The starting design was a nanobody modelled against a DUF6371 domain-containing protein from a Rikenellaceae bacterium. It sat across a hydrophobic patch and adjoining loops, using all three CDRs and some framework. Every structure and effect on binding described here was computed, not measured.

Target: MEQTLGGDSTYRRWLCRTYGVKEARRIYIDYLIGGINDHVIFWQVDIKGRVRTGKIMAYDEATGKRRKDGASFDWVHAVMRREGILPEGWELTQCLYGEHLLPQRPTSRVAVVEAAKTAHVGAILMPWMVWVAVDSMSGLTAERLRPLKGRDVVLFPDEGKGYQMWSEKIASIAAEVGFSYRVSSFMEGREQGADIADLKKEAE

Starting nanobody: EVQLVESGGGVVQPGGSLRLSCVASRILNDENIMAWYRQTPGNQRDWLATIVTETIKDYADSVKGRFTVSRDNAKNTVYLQMNSLRPEDTALYYCRDLLDGYWGQGTLVTVSS

A model of the two together, with the target as the first chain:
Amino acid sequence: MEQTLGGDSTYRRWLCRTYGVKEARRIYIDYLIGGINDHVIFWQVDIKGRVRTGKIMAYDEATGKRRKDGASFDWVHAVMRREGILPEGWELTQCLYGEHLLPQRPTSRVAVVEAAKTAHVGAILMPWMVWVAVDSMSGLTAERLRPLKGRDVVLFPDEGKGYQMWSEKIASIAAEVGFSYRVSSFMEGREQGADIADLKKEAE
Amino acid sequence: EVQLVESGGGVVQPGGSLRLSCVASRILNDENIMAWYRQTPGNQRDWLATIVTETIKDYADSVKGRFTVSRDNAKNTVYLQMNSLRPEDTALYYCRDLLDGYWGQGTLVTVSS
Repeated sequence: MEQTLGGDSTYRRWLCRTYGVKEARRIYIDYLIGGINDHVIFWQVDIKGRVRTGKIMAYDEATGKRRKDGASFDWVHAVMRREGILPEGWELTQCLYGEHLLPQRPTSRVAVVEAAKTAHVGAILMPWMVWVAVDSMSGLTAERLRPLKGRDVVLFPDEGKGYQMWSEKIASIAAEVGFSYRVSSFMEGREQGADIADLKKEAE
Repeated sequence: EVQLVESGGGVVQPGGSLRLSCVASRILNDENIMAWYRQTPGNQRDWLATIVTETIKDYADSVKGRFTVSRDNAKNTVYLQMNSLRPEDTALYYCRDLLDGYWGQGTLVTVSS
């Protein structure tokens, strides 16, 4: 992990261009964002500071959109397994993206999103919340959200059907883990593909 | 529970301006994400604008450049400044708290000559 931290990537350059070097540096430091071979690494670091894996992504530098070609996505643990460098008996245990930030701000409201990029933009635009991402298609689970016990949680689901799906799932998860929650209507009535990044920071 | 009361609607000529207000029953701060919608008969409510802070906003393409959302937290109020109004802007206008989902009762804007 350490050797990748702050590494350049198309994502880093997009973030700097869009939000400025100061904000991008803060996000890179806070979220321990890596980079290698023009790919960004979103490291999953748990509440005790342990590295669980990392999501390797490629983004279009000009648009900030996720690239969809066959080399644009991987997992650090999958790479290590294919290269035969995982210890025998090693088992994957994933955590929330940004989970390591939770102990640093124990009284702050927690914002939950699907994607790491959305969490970064949220942390730039609404820094009074701690932003975490489930960072997988199946990540909204009691196991993944267990570190949120006792917190005040707001979910920002993607596009309109995401609102309904998360609203239906979150009630049982919150009851099991023990946190209060709201599901934000932020995306309701907006165009397909809207997200928090559509908010604009006006010039100072 | 939040109560939201819109006001400032009325009849205006095309090309005219109106400023709508939305007063909240509890303290508004930057943690409240507020929005404006509008609705014509028989249609769903259309999103128009969202405000987090005075520097963090977004607008629907149909109103961008003509409408400005603002807030005054000291008065628990959100505003929608509507300029260059068109007959197509005739609608019932609502504000909404996007964290809790509550709606106001609406204020009517009629744009006609």

Numbering runs sequentially along each chain. In CDR1, Ile33 lay against target Phe156 and Phe186. CDR2 covered target Leu125, Met126, Trp128 and Leu199, and made backbone hydrogen bonds to target Lys200 and Glu202. In CDR3, Leu98 hydrogen-bonded through its backbone to target Ser184 and Ser185. Salt bridges surrounded these contacts. Each variant was built on the best design so far, the parent sequence.

What happened with Ile33Trp, Thr50Trp and Thr55Tyr was that predicted binding dropped sharply. The variant could not be placed reliably on the target. Ile33 already met the target's two phenylalanines and Thr50 grazed target Phe186, so two tryptophans may have crowded that spot.

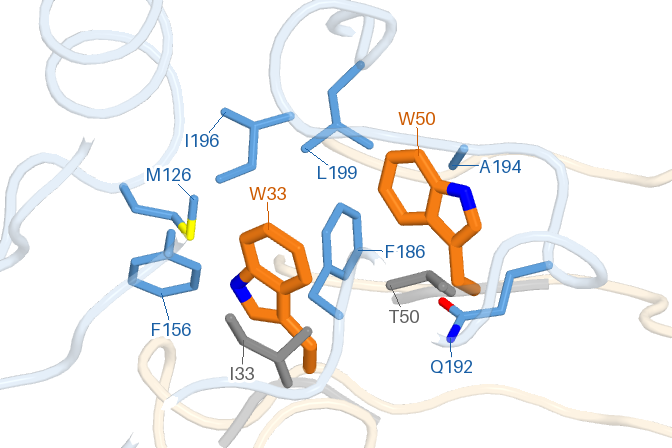
Ile33Trp and Thr50Trp near target Phe156, Phe186 and Leu199, with old side chains gray, new ones orange and target residues blue. Throughout, dashed lines are the polar contacts of just the one model drawn; a bond that most other predictions lack is treated as absent in the text.

With Asp58Glu and Leu98Asp in place, the binder was predicted to underperform the parent sequence badly. No dependable binding mode emerged. Glutamate lengthened the CDR2 side chain that paired with target Arg190, while aspartate put a charge where leucine had covered target Phe186, probably a costly place to shed water.

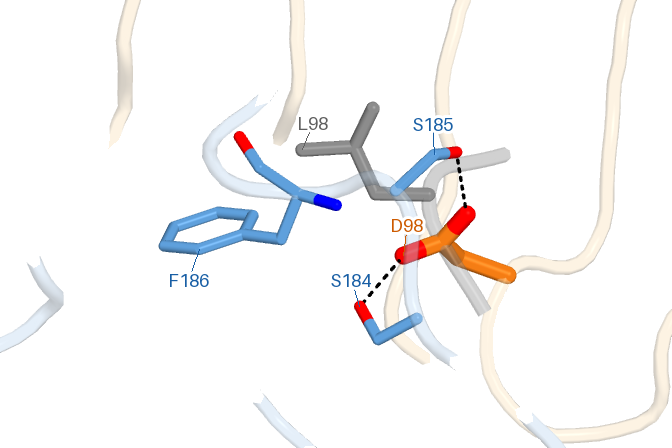
Leu98Asp beside target Ser184, Ser185 and Phe186.

The Glu31Leu, Arg96Tyr and Asp100Asn variant was modelled as a far worse binder than the parent sequence. Its position on the target was uncertain. The original residues had formed salt bridges with target Arg109, Glu188 and Arg182, respectively, and neutralizing them all plausibly removed too much charge pairing.

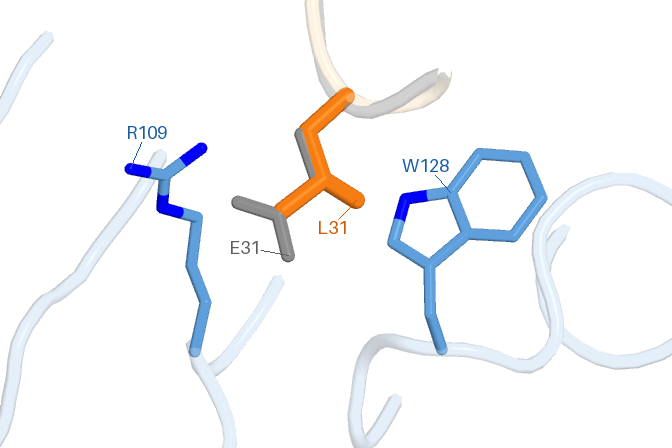
Glu31Leu, overlaid on the parent's pose, with target Arg109 and Trp128.

When Ile33Leu and Leu99Ile went in, predicted affinity rose. Leu33 kept both target phenylalanines and also reached target Met126. In CDR3, Ile99 traded target Phe156 for target Val154 and Arg182. Rebranching these side chains probably improved the hydrophobic fit without adding volume, though neither change was tested alone. This became the parent sequence.

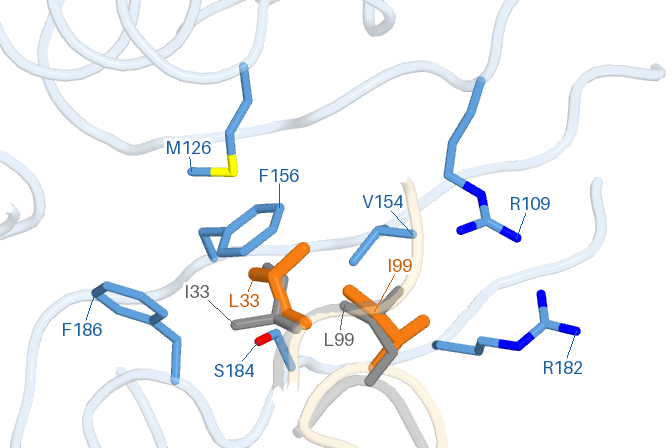
Ile33Leu and Leu99Ile among target Met126, Val154, Phe156, Arg182 and Phe186.

Lys57Gln with Ile99Asp appeared highly detrimental to computed binding. The model found no convincing arrangement. Lys57 had bonded to target Lys200 through its backbone, which glutamine could also do, so suspicion falls more on placing a carboxylate against target Val154.

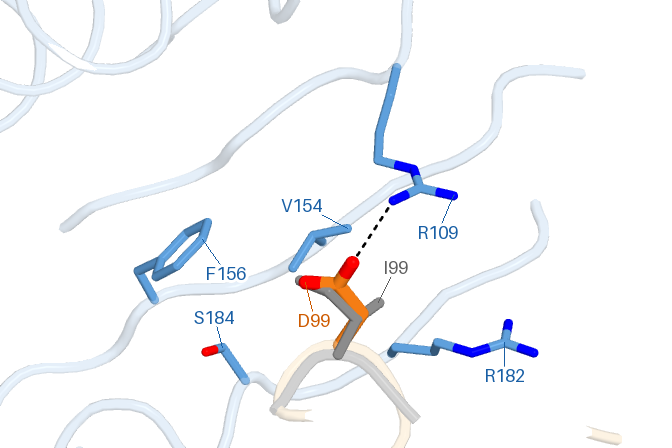
Ile99Asp near target Val154, Phe156 and Arg182.

With Asp30Phe, Ile56Tyr and Lys57Asp, predicted binding went down steeply. Phe30 gained a fuller contact with target Trp128, but Tyr56 lost target Leu125. Asp57 made no lasting contact, and the backbone bonds to target Lys200 and Glu202 both disappeared. Loosening this stretch of CDR2 probably outweighed the added aromatic contact.

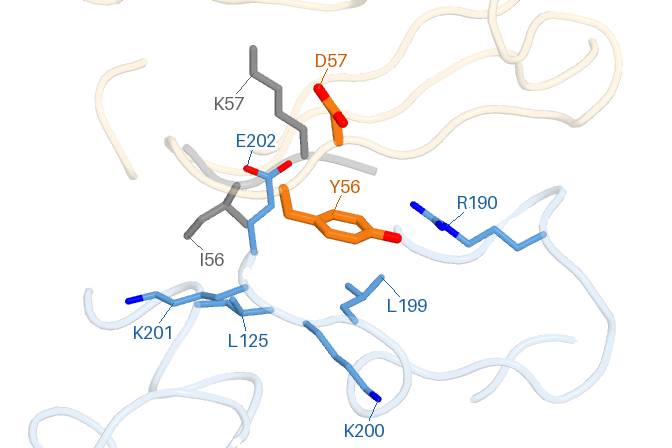
Ile56Tyr and Lys57Asp near target Leu125, Leu199, Lys200 and Glu202.

Carrying Thr55Gly, Leu98Tyr and Ile99Leu, the binder fell far short of the parent sequence in the prediction. Gly55 lost the backbone bond to target Glu202. Tyr98 reached target Met129 and Phe156 but gave up its bond to target Ser185, and Leu99 left target Val154. The whole binder shifted, perhaps to accommodate the ring.

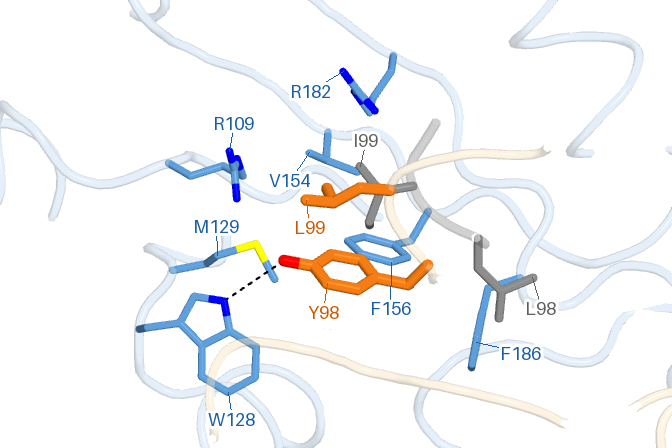
Leu98Tyr and Ile99Leu among target Met129, Val154, Phe156 and Phe186.

The Thr50Asp and Ile99Gln variant was expected to bind the target much less well than the parent sequence. It had no trustworthy docked position. Thr50 had been touching target Phe186 and hydrogen-bonding to target Arg190. Aspartate might suit the arginine, but both changes made side chains more polar beside hydrophobic surface.

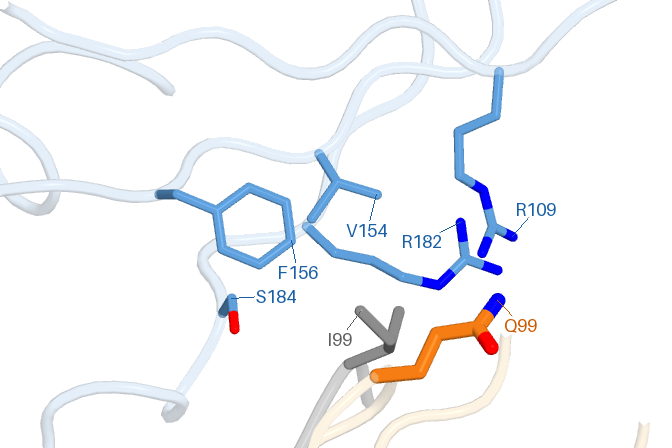
Ile99Gln, overlaid on the parent's pose, near target Val154 and Arg182.

When Ile56Met, Ile99Met and Gly101Asp were put in, modelled affinity fell a long way. The complex could not be pinned down. Flexible methionines may have fitted less snugly than the isoleucines against target Leu125 and Val154, and aspartate added a charge where glycine had only brushed target Ser185.

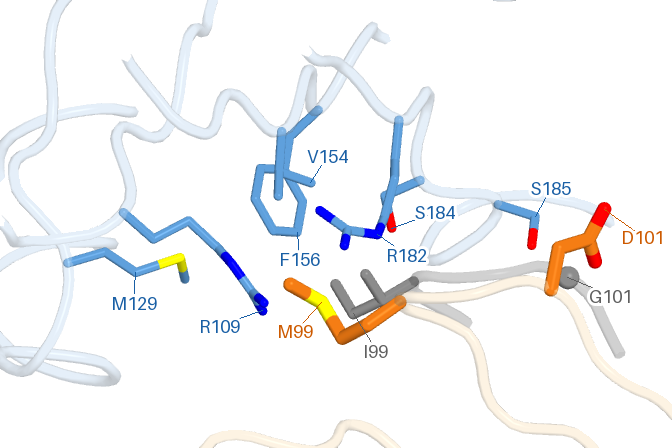
Ile99Met and Gly101Asp near target Val154, Arg182 and Ser185.

Ile99Trp with Asp100Glu looked very damaging to predicted binding. Trp99 touched target Met129, Val154 and Phe156, and Glu100 kept the salt bridge to target Arg182. Elsewhere, though, Leu33, Trp47 and Ile56 lost contact with target Met126, Gly189 and Lys201, respectively. The extra bulk may have unsettled the wider interface.

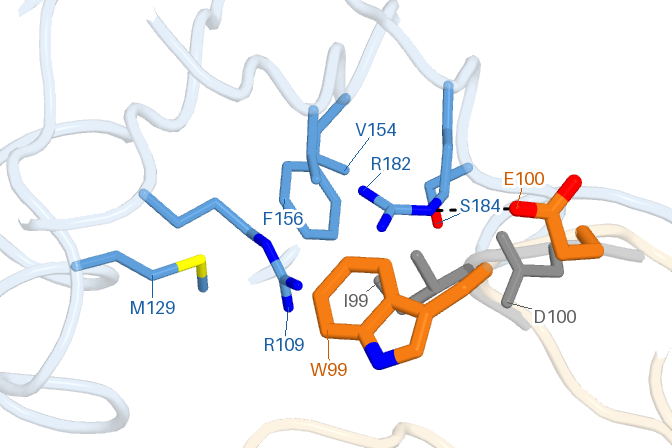
Ile99Trp and Asp100Glu near target Met129, Val154, Phe156 and Arg182.

What Leu28Ile, Thr55Arg and Ile56Val did to predicted binding was raise it. Arg55 preserved the backbone bond to target Glu202 and added contact with target Glu204, an acidic neighborhood that should suit a positive charge. Val56 still touched target Leu125, Leu199 and Lys201, while position 28 stayed out of the interface. Arginine is a plausible contributor, but it was not isolated. All three changes were carried forward.

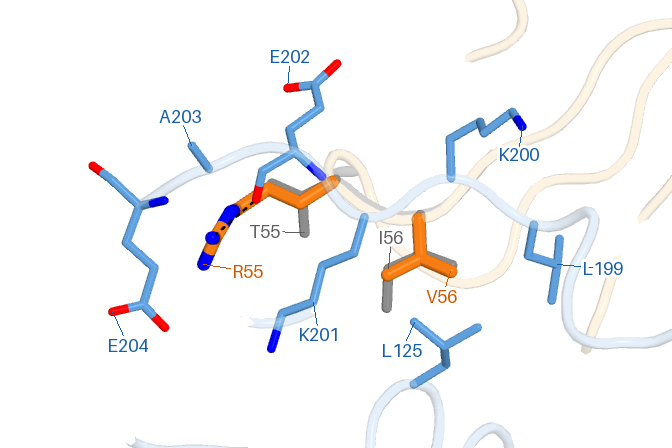
Thr55Arg and Ile56Val near target Leu125, Leu199, Glu202 and Glu204.

With Arg55Tyr, Arg96Gly and Leu98Tyr in place, the binder was computed to trail the parent sequence by a wide margin. Its placement was unreliable. The changes removed the positive charge near target Glu204, deleted Arg96's links to target Ser185 and Glu188, and again put a ring at position 98. Any of these could have hurt.

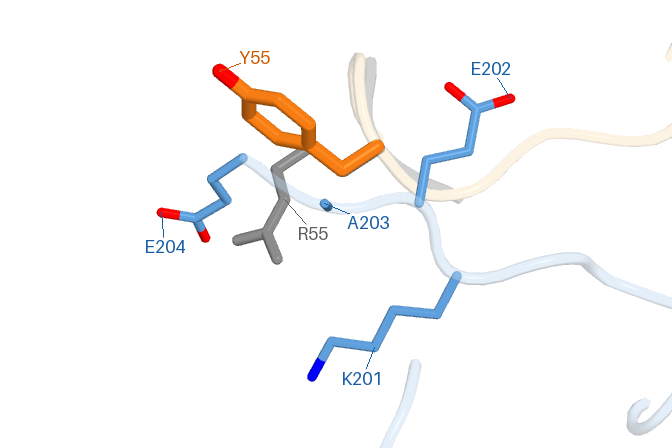
Arg55Tyr beside target Lys201, Glu202 and Glu204.

The Met34Phe and Leu98Asp variant came out as a much poorer predicted binder than the parent sequence. CDR1 position 34 made no steady target contact before or after. Asp98 kept its backbone bonds but set a charge against target Phe186, a likely penalty. Framework Tyr37 also lost its bond to the backbone of target Glu188.

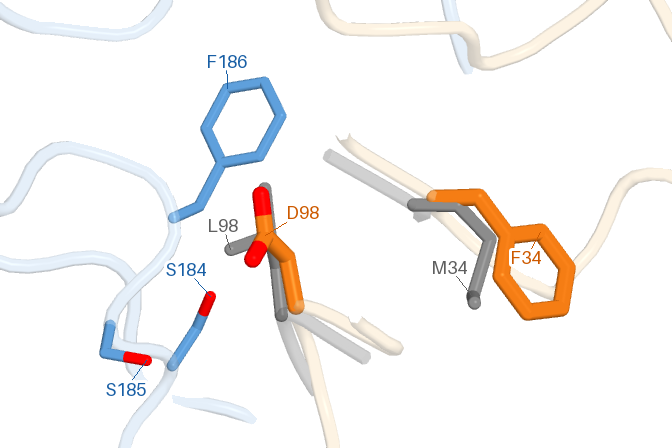
Leu98Asp and Met34Phe, shown with target Ser184, Ser185 and Phe186.

On adding Thr53Trp, Glu54Asn and Leu98Gln, expected affinity dropped heavily. Trp53 lost threonine's light touch on target Trp128, as did neighboring Val52 its own contact there, and Asn54 only skimmed target Glu204. Gln98 gained a hydrogen bond to the backbone of target Ser185, but that may not have repaid the cost of a polar group against target Phe186.

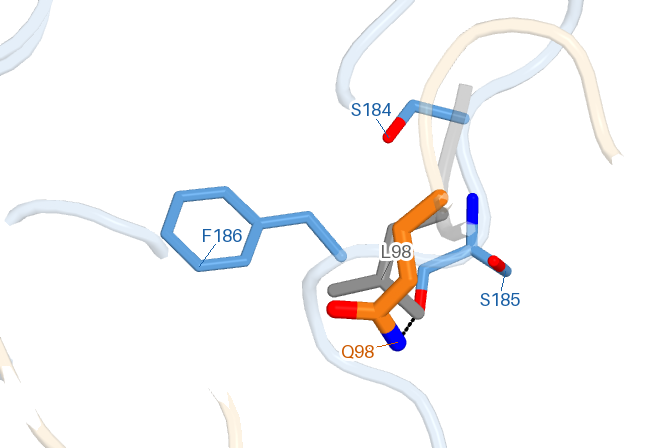
Leu98Gln beside target Ser184, Ser185 and Phe186.

Met34Phe, Thr53Ser and Leu98Val together appeared beneficial to predicted binding. Val98 kept leucine's backbone bonds and its nonpolar contact with target Phe186, while neither Phe34 nor Ser53 steadily touched the target. Leu33 and Val52 picked up target Phe186, although Thr50, Val52 and Val56 lost target Leu199. Valine's preference for an extended backbone may have helped, but the contacts do not clearly explain the gain. These changes were kept.

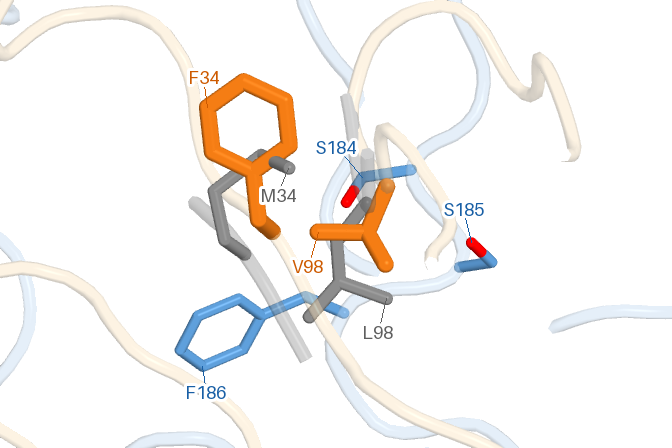
Leu98Val and Met34Phe, shown with target Ser184, Ser185 and Phe186.

That variant was the best overall, with a confidently modelled interface and far better predicted binding than the start. It combined Leu28Ile, Ile33Leu, Met34Phe, Thr53Ser, Thr55Arg, Ile56Val, Leu98Val and Leu99Ile.

Final nanobody: EVQLVESGGGVVQPGGSLRLSCVASRIINDENLFAWYRQTPGNQRDWLATIVSERVKDYADSVKGRFTVSRDNAKNTVYLQMNSLRPEDTALYYCRDVIDGYWGQGTLVTVSS

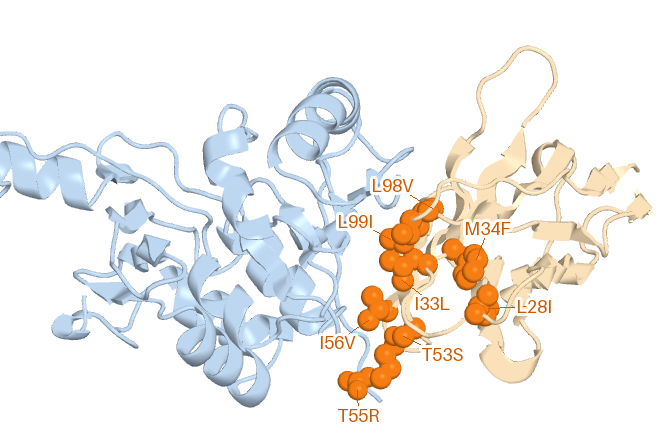
The whole final complex, with the target pale blue, the binder pale orange and side chains that differ from the start as orange spheres.

Every variant combined several changes, so preferences at single positions remain inferences. The predictions favor modest aliphatic side chains on the target's hydrophobic patch: binder Leu33 and Val52 over target Met126 and Phe186, Val56 at target Leu125, Val98 at target Phe186, and Ile99 at target Val154 and Phe156. They also favor keeping the backbone bonds from binder position 55 to target Glu202 and from position 98 to target Ser184 and Ser185.

Around that core, the favored design had binder Arg55 near target Glu204, Asp58 and Thr50 at target Arg190, Arg96 at target Ser185, and Asp100 at target Arg182, with framework Tyr37 and Trp47 holding the target loop from Glu188 to Arg190. The predictions argue against large aromatics at binder positions 33, 50, 56, 98 and 99, against polar or charged side chains at 98 and 99, and against stripping the surrounding salt bridges together.